The starting design is a 121-residue nanobody that sits across a strand and a helix of guanylate kinase from Prochlorococcus marinus. None of these binders has been made or tested; structures and binding effects alike are computed.

Target sequence: MKNQKKLIILTGPSGVGKGTVIKEILGKDKNIWLSISATTREPREGEQEGENYYFLKQEKFKEMIEKNLFLEWAQFAGNYYGTPLSSVNEKITKGFTVLLEIEVEGAKQIKEKFPESLSIFLLPPDKAELERRIRNRGTEKEEAIKKRLLRASYEISASNQFDFELTNHNVDETAKRIIKLIQT

Starting nanobody: QVQLQESGGGLVQAGGSLRLSCTTSGFTSGGSVASWFRQAPGEEREFVGAIIWGGDNTDYADSVKGRFTISRDNAKNTFYLQMNSLKTEDTAVYYCARDPLLYGDDEFEVWGQGTQVTVSS

Here is the predicted structure of the unmutated complex.
Amino acid sequence: MKNQKKLIILTGPSGVGKGTVIKEILGKDKNIWLSISATTREPREGEQEGENYYFLKQEKFKEMIEKNLFLEWAQFAGNYYGTPLSSVNEKITKGFTVLLEIEVEGAKQIKEKFPESLSIFLLPPDKAELERRIRNRGTEKEEAIKKRLLRASYEISASNQFDFELTNHNVDETAKRIIKLIQT
Amino acid sequence: QVQLQESGGGLVQAGGSLRLSCTTSGFTSGGSVASWFRQAPGEEREFVGAIIWGGDNTDYADSVKGRFTISRDNAKNTFYLQMNSLKTEDTAVYYCARDPLLYGDDEFEVWGQGTQVTVSS
């Protein structure tokens, strides 16, 4: 009998190191697959179908909403974003654990539909470190930094709604802790 | 296609109050940032304040703290800028904006067309 969790939600504010932790997780455990979102926005330079996003027409996306074919979805600025059920179900059927990198509202949608999912929130070591990382990302406009910090504060305030909160002091150790949680 | 529409600008005497509205469409996410900016003639555009659509977290420029308040009404898809104790230096075209995605993703801000606020002495 396999005790491994099948659906893992990983959330955390910009600057927490979520991308590097994910890369470390995928390098340590080949049975973990990172989910790919769908969007109706046009691809940007360098983006590839089935790698960065599944790029869908708006009519198709809306049809899928009506048919309940998304794990979670949202609309912003006339474009839709979501996690297709088909790719997640396909990977689970093949025996993979599916890792979802999504924001707080998407995580809430999934937890309501699939309470057995494992939700993990990554915390920065402290607020000062998070601010420093956000400021050092090469964003030159103060207003952009302020908007990112405002969003980060909101997301951290929601962290107690997650099954686990993990402070990201060290990427390797954080990845090991997440893999251990998946196996429990 | 208009996704943000400002209203409520006008002429007001110094010390007075004015409330701006920004009606939005094409948004369902609760986690986006809704912002107000302003631009006086010959000046660069200046951040005024922001609110998280899915919460009540706010931030303001130092020049307006304590005088301006941002609020939202999700049922009307509208957010507001309440401006009190207005000063002549608050004279500007005020713009509302919303960000499409929040972190590390390419930011594609959506802007309104602006509404004029003129504060006379």
């Amino acid at each position: 009998m396999k005790n491994q969790k099948k659906l893992i939600i990983l959330t955390g504010p910009s600057g927490v190191g979520k991308g590097t932790v994910i890369k470390e997780i995928l390098g340590k455990d080949k049975n973990i697959w990172l989910s790919i979102s769908a969007t109706t926005r046009e691809p940007r330079e360098g983006e590839q179908e089935g790698e960065n996003y599944y790029f869908l027409k708006q009519e198709k996306f809306k049809e899928m909403i009506e048919k309940n074919l998304f794990l979670e979805w949202a609309q912003f600025a006339g474009n839709y974003y979501g996690t297709p059920l088909s790719s997640v179900n396909e990977k689970i059927t093949k025996g993979f654990t599916v890792l979802l990198e999504i924001e707080v509202e998407g995580a809430k949608q999934i937890k309501e539909k699939f309470p057995e999912s494992l939700s993990i929130f990554l915390l920065p070591p402290d607020k000062a470190e998070l601010e420093r990382r956000i400021r050092n990302r090469g964003t030159e406009k103060e207003e952009a930094i302020k908007k990112r910090l405002l969003r980060a504060s909101y997301e951290i305030s929601a962290s107690n709604q997650f099954d686990f909160e993990l402070t990201n002091h060290n990427v390797d150790e954080t990845a090991k802790r997440i893999i251990k949680l998946i196996q429990t | 296609q208009v996704q943000l529409q400002e209203s409520g600008g006008g002429l007001v005497q110094a010390g007075g109050s004015l409330r701006l509205s920004c009606t939005t469409s094409g948004f369902t996410s609760g986690g986006s940032v809704a912002s107000w900016f302003r631009q006086a003639p010959g000046e660069e555009r200046e951040f005024v304040g922001a609110i998280i659509w899915g919460g009540d977290n706010t931030d303001y420029a130092d020049s307006v703290k304590g005088r301006f308040t941002i609020s939202r009404d999700n049922a009307k898809n509208t957010f507001y800028l309440q401006m009190n104790s207005l000063k002549t230096e608050d004279t500007a075209v005020y713009y509302c904006a919303r960000d499409p995605l929040l972190y590390g993703d390419d930011e594609f801000e959506v802007w309104g067309q602006g509404t004029q606020v003129t504060v006379s002495s």

Numbering runs sequentially along each chain, with no antibody scheme. In CDR1, the binder's Gly26 and Thr28 make backbone hydrogen bonds along target Gln75 to Gly78, while its Phe27 and Pro100 lean on target Phe76. At the helix, binder Ile52 covers Leu150, Arg151 and Tyr154, and CDR3's Asp99 and Glu109 form salt bridges with target Lys147. Each variant is compared with its parent, the best design so far.

Per the model, S29Y in CDR1 moves binding upward. The serine only grazes target Ala74 and Gln75, whereas the tyrosine lies against Ala74, Phe76, Glu103 and Glu105 and hydrogen bonds to Glu103. A ring with a polar tip probably suits this partly greasy, partly acidic patch. The variant becomes the parent.

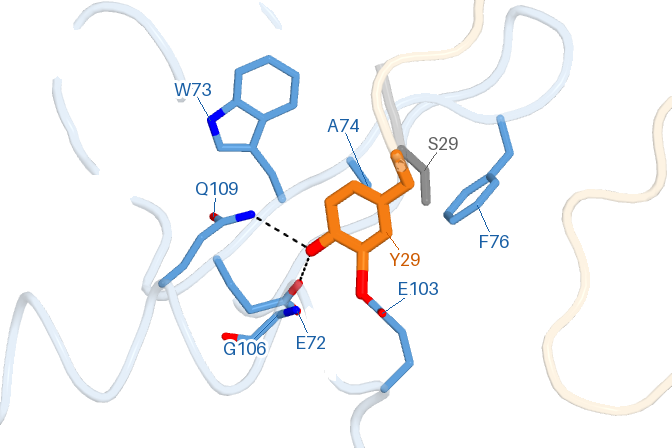
S29Y near target Ala74, Phe76 and Glu103, with the old side chain gray, the new one orange and target residues blue. In every panel, a dashed line is a polar contact in that particular model; some don't hold up in repeat predictions, and the text doesn't count them.

The I52L and F108P form is predicted to grip the target far less tightly. In the parent, CDR2's Ile52 rests on the target helix and CDR3's Phe108 on target Arg41 and Arg44. Leucine branches differently and proline constrains the backbone, so either could spoil the fit, but the variant has no reliable pose to inspect. Neither substitution is kept.

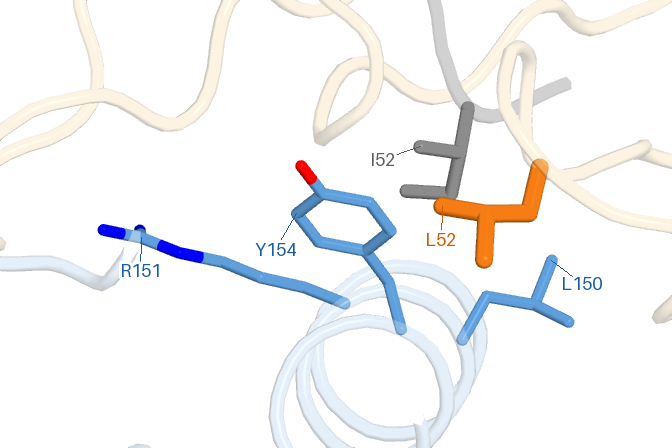
I52L beside target Leu150, Arg151 and Tyr154.

Checked in silico, S35A in CDR1 with Y103R in CDR3 looks like a major downgrade, and the parent stays. Binder Ser35 just brushes target Lys147, and binder Tyr103 has no consistent partner, yet the variant cannot be placed with confidence. These contacts do not explain the loss.

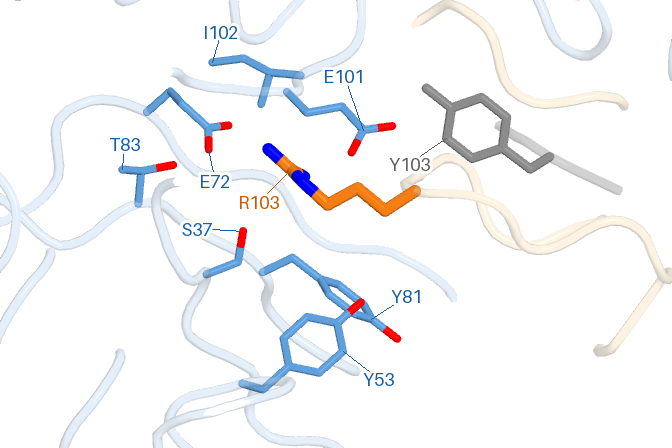
Y103R laid onto the parent's pose, near target Tyr53, Glu72 and Tyr81.

With D99G in CDR3, modelled binding moves sharply downward. The aspartate, salt-bridged to target Lys147 at the start, only skims it in this parent, and the glycine variant finds no dependable pose. Removing an acid beside a basic stretch of helix may be the cost, perhaps along with a floppier loop. The aspartate is retained.

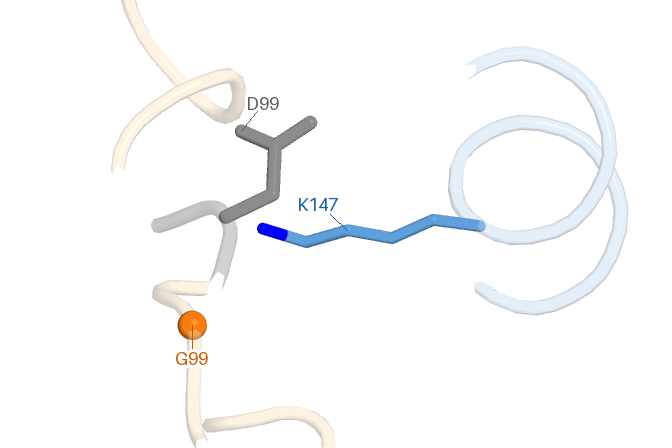
D99G next to target Lys147.

The Y29F form is expected to hold the target much more loosely. Only a hydroxyl goes, the one bonded to target Glu103, but the model no longer settles on a binding mode. I suspect that a ring lying between target Glu103 and Glu105 needs a polar tip, whichever partner that tip finds. The tyrosine stays.

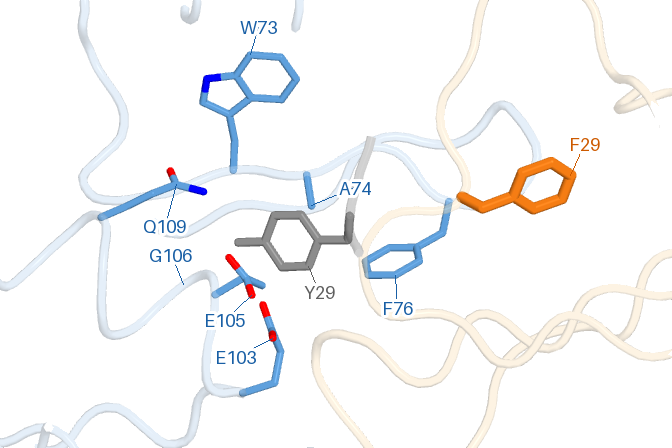
Y29F superposed on the parent's pose, among target Phe76, Glu103 and Glu105.

In silico, the CDR1 pair F27V and V33Q looks like a large downgrade and is dropped. The parent's Phe27 covers target Phe76 and Ala77, and its Val33 meets target Lys147. Shrinking the first and making the second longer and polar could weaken both patches, though the pose is too uncertain to show it and neither substitution is tried alone.

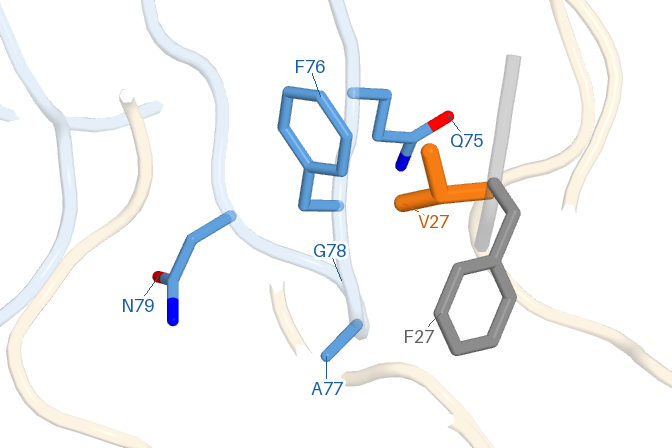
F27V placed on the parent's pose, by target Phe76, Ala77 and Gly78.

After P100A in CDR3, predicted binding moves upward. Alanine touches target Phe76 as proline does, so the differences lie elsewhere. Binder Tyr29 switches its hydrogen bond from target Glu103 to Glu155, the backbone of binder Gly30 bonds to target Glu105, and binder Tyr103 settles on target Tyr53. Releasing the proline's constraint plausibly lets the loops reseat. This is the new parent.

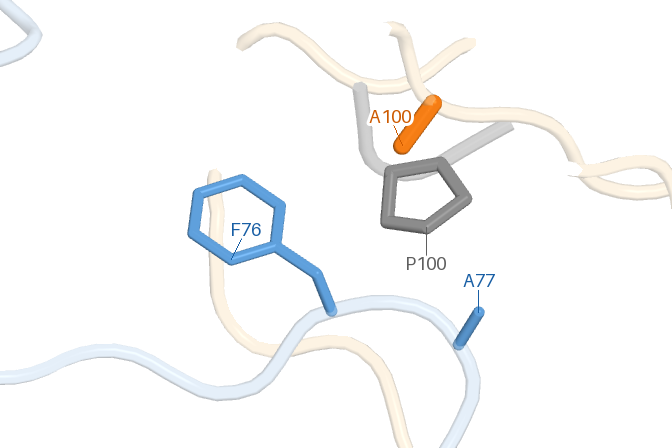
P100A beside target Phe76 and Ala77.

The form carrying G30F and G31I in CDR1 has a far weaker computed grip. The new phenylalanine reaches target Ala74 and Glu103, and the isoleucine meets Val104, Glu105 and Tyr154, where glycine makes little contact. However, binder position 30 loses its backbone bond to target Glu105, and binder Tyr29 loses target Phe76 and Glu155. The bulk seems to displace the loop, and new framework contacts do not compensate. Both glycines remain.

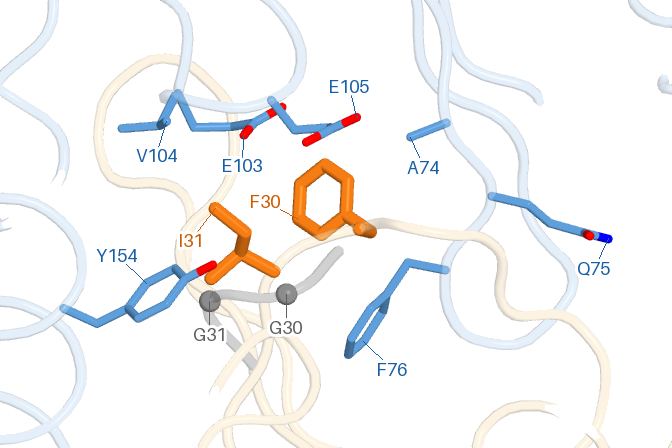
G30F and G31I near target Ala74, Glu103, Val104, Glu105 and Tyr154.

Run through the calculation, D59Y in CDR2 with F108A in CDR3 looks like an upgrade. The tyrosine gives up a salt bridge to target Lys146 but lies across both Lys146 and Glu143, a mixed-charge surface that may suit a neutral ring. Binder position 108 shifts from target Ala77 to Phe76. Binder Ser32 also gains that ring and binder Asp106 bonds to target Tyr53, while the binder's Tyr29 hydrogen bond and Glu109 salt bridge go. The credit cannot be divided, and both substitutions pass into the parent.

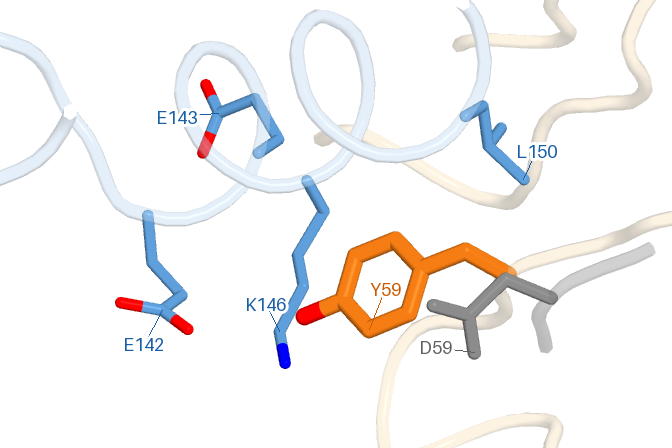
D59Y alongside target Glu143 and Lys146.

Per the model, T28N in CDR1 with N57R in CDR2 sends binding steeply downward. Binder Thr28 is held to target Gln75 by packing and hydrogen bonds, whereas binder Asn57 only grazes target Leu150 and Ser153. No trustworthy pose emerges. Losing a strand-favoring threonine or adding positive charge near a basic helix could each be responsible, and the parent stands.

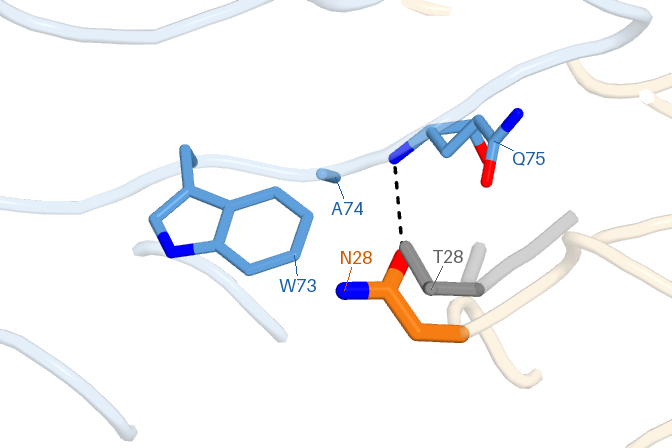
T28N against target Trp73, Ala74 and Gln75.

The D99Q form is predicted to grip less tightly. In this parent the aspartate forms salt bridges with both target Lys147 and Arg151, while glutamine offers a hydrogen bond to Lys147 alone. Binder Glu109 regains its bridge to that lysine, but binder Val33 loses target Arg151. The charge at position 99 appears to matter, and the aspartate is kept.

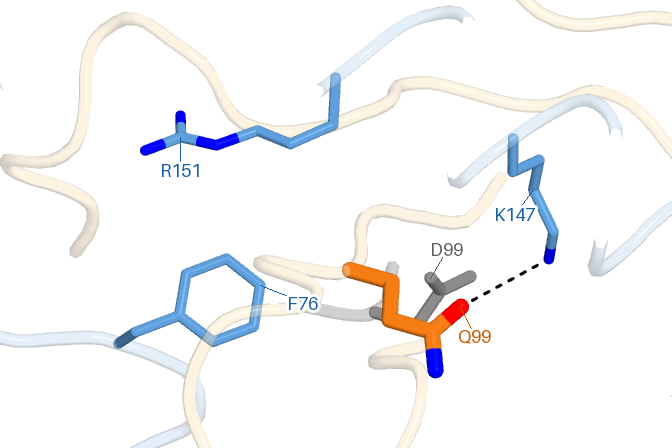
D99Q near target Phe76, Lys147 and Arg151.

Checked computationally, G31P looks like a severe downgrade and is set aside. The glycine lightly touches target Glu105, Arg151 and Tyr154. Proline rests on Tyr154, but the neighboring binder Ser32 comes off target Phe76. As with the earlier bulky pair, I infer that this part of CDR1 needs glycine's small size or backbone freedom more than extra contact.

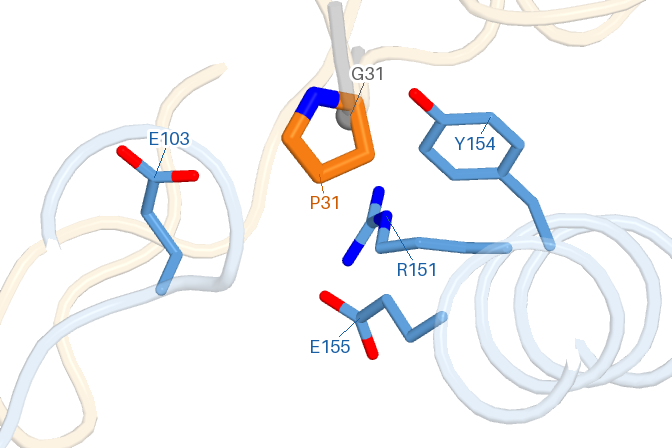
G31P beside target Glu103, Arg151, Tyr154 and Glu155.

With Y29T and A100V, computed binding falls a long way. Threonine touches target Phe76 in place of the tyrosine's contact with Glu103, and valine keeps alanine's contact with Phe76, but the binder's Ser32 and Ala108 both lose that ring. Branched side chains may crowd it, or the tyrosine's reach may be missed. The parent is unchanged.

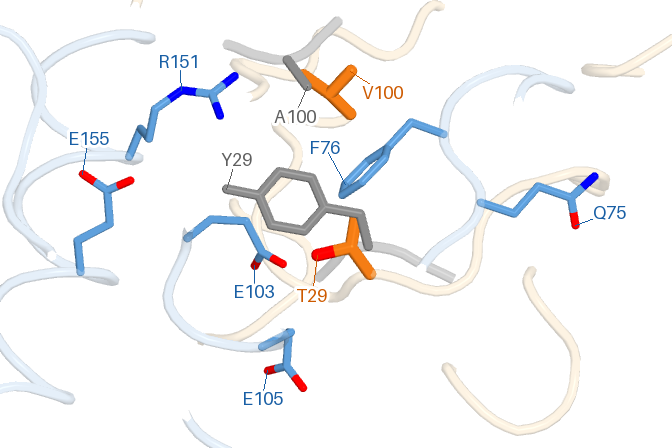
Y29T and A100V around target Phe76, Glu103 and Glu105.

The G26E and F27W form is modelled as gripping far less tightly. Glutamate bonds to target Gln75, but the glycine's backbone bonds to Ala77 and Gly78 disappear, and tryptophan sits on target Trp73 instead of Phe76 and Ala77. Binder Thr28 also loses its hydrogen bonds to target Gln75. CDR1 seems to have slipped out of register, and neither substitution is carried forward.

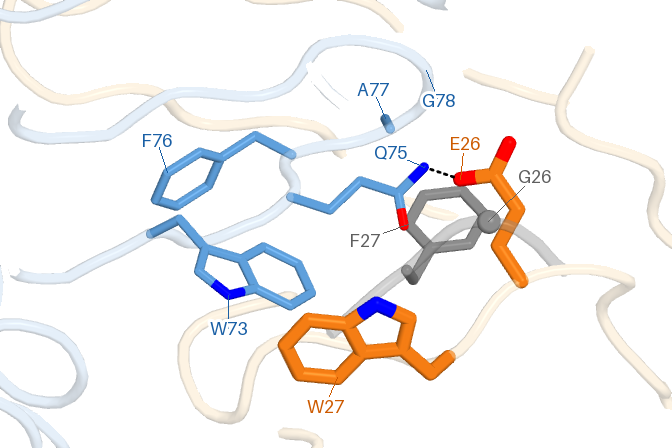
G26E and F27W along target Trp73, Gln75, Phe76, Ala77 and Gly78.

In silico, Y59D with D99E looks like a wash, so the parent stays. The restored aspartate touches target Lys146 but not Glu143. The glutamate keeps the salt bridge to target Arg151, lets go of Lys147 and reaches Phe76, which binder Ala100 loses. This fits a preference for an acid at position 99, though the two substitutions could be offsetting each other.

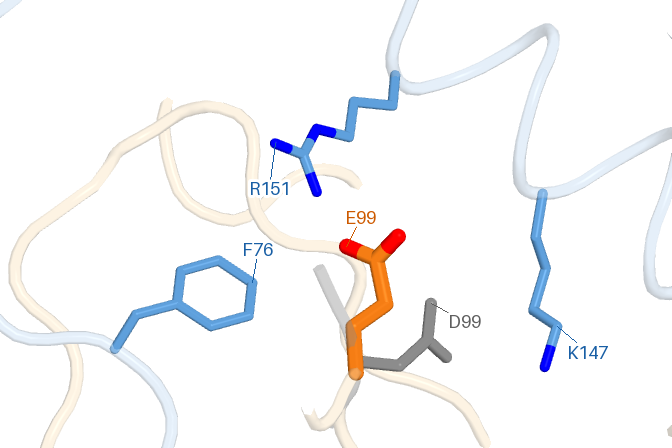
D99E among target Phe76, Lys147 and Arg151.

The best design overall carries S29Y, D59Y, P100A and F108A. It is predicted to bind far better than the start, with a confidently modelled interface.

Its sequence: QVQLQESGGGLVQAGGSLRLSCTTSGFTYGGSVASWFRQAPGEEREFVGAIIWGGDNTYYADSVKGRFTISRDNAKNTFYLQMNSLKTEDTAVYYCARDALLYGDDEAEVWGQGTQVTVSS

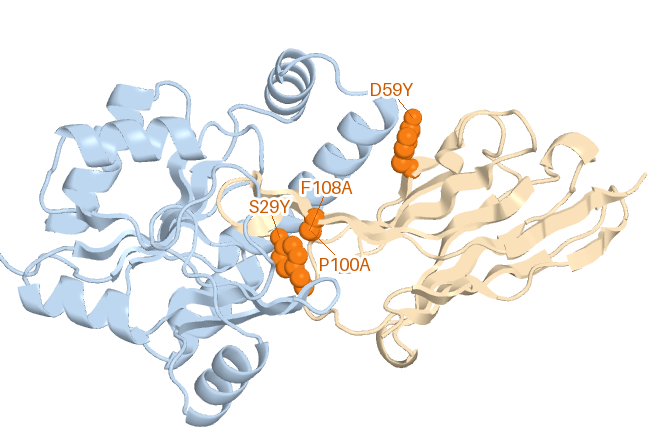
The final complex, with the target pale blue, the binder pale orange and side chains that differ from the start as orange spheres.

The predictions favor a binder that pairs its CDR1 backbone with target Gln75 to Gly78 and surrounds target Phe76. On the binder, that means keeping Gly26, Phe27 and Thr28, with tyrosine at 29, glycines at 30 and 31, and small side chains at 32, 100 and perhaps 108. Along the target helix, they favor hydrophobic binder residues at 33, 47 and 52, and an acid at 99 facing target Lys147 and Arg151. Tyrosine fits at 59, though its own contribution is never isolated. In the final model, CDR3 also sets Tyr103 among target Tyr53, Glu72 and Tyr81, and its Asp106 pairs with target Arg41 and Arg44.

The predictions argue against removing the charge at binder position 99, stripping the hydroxyl from Tyr29, or placing proline at 31 or 100. They also disfavor added bulk in CDR1 that gains side-chain contact at the expense of backbone hydrogen bonds.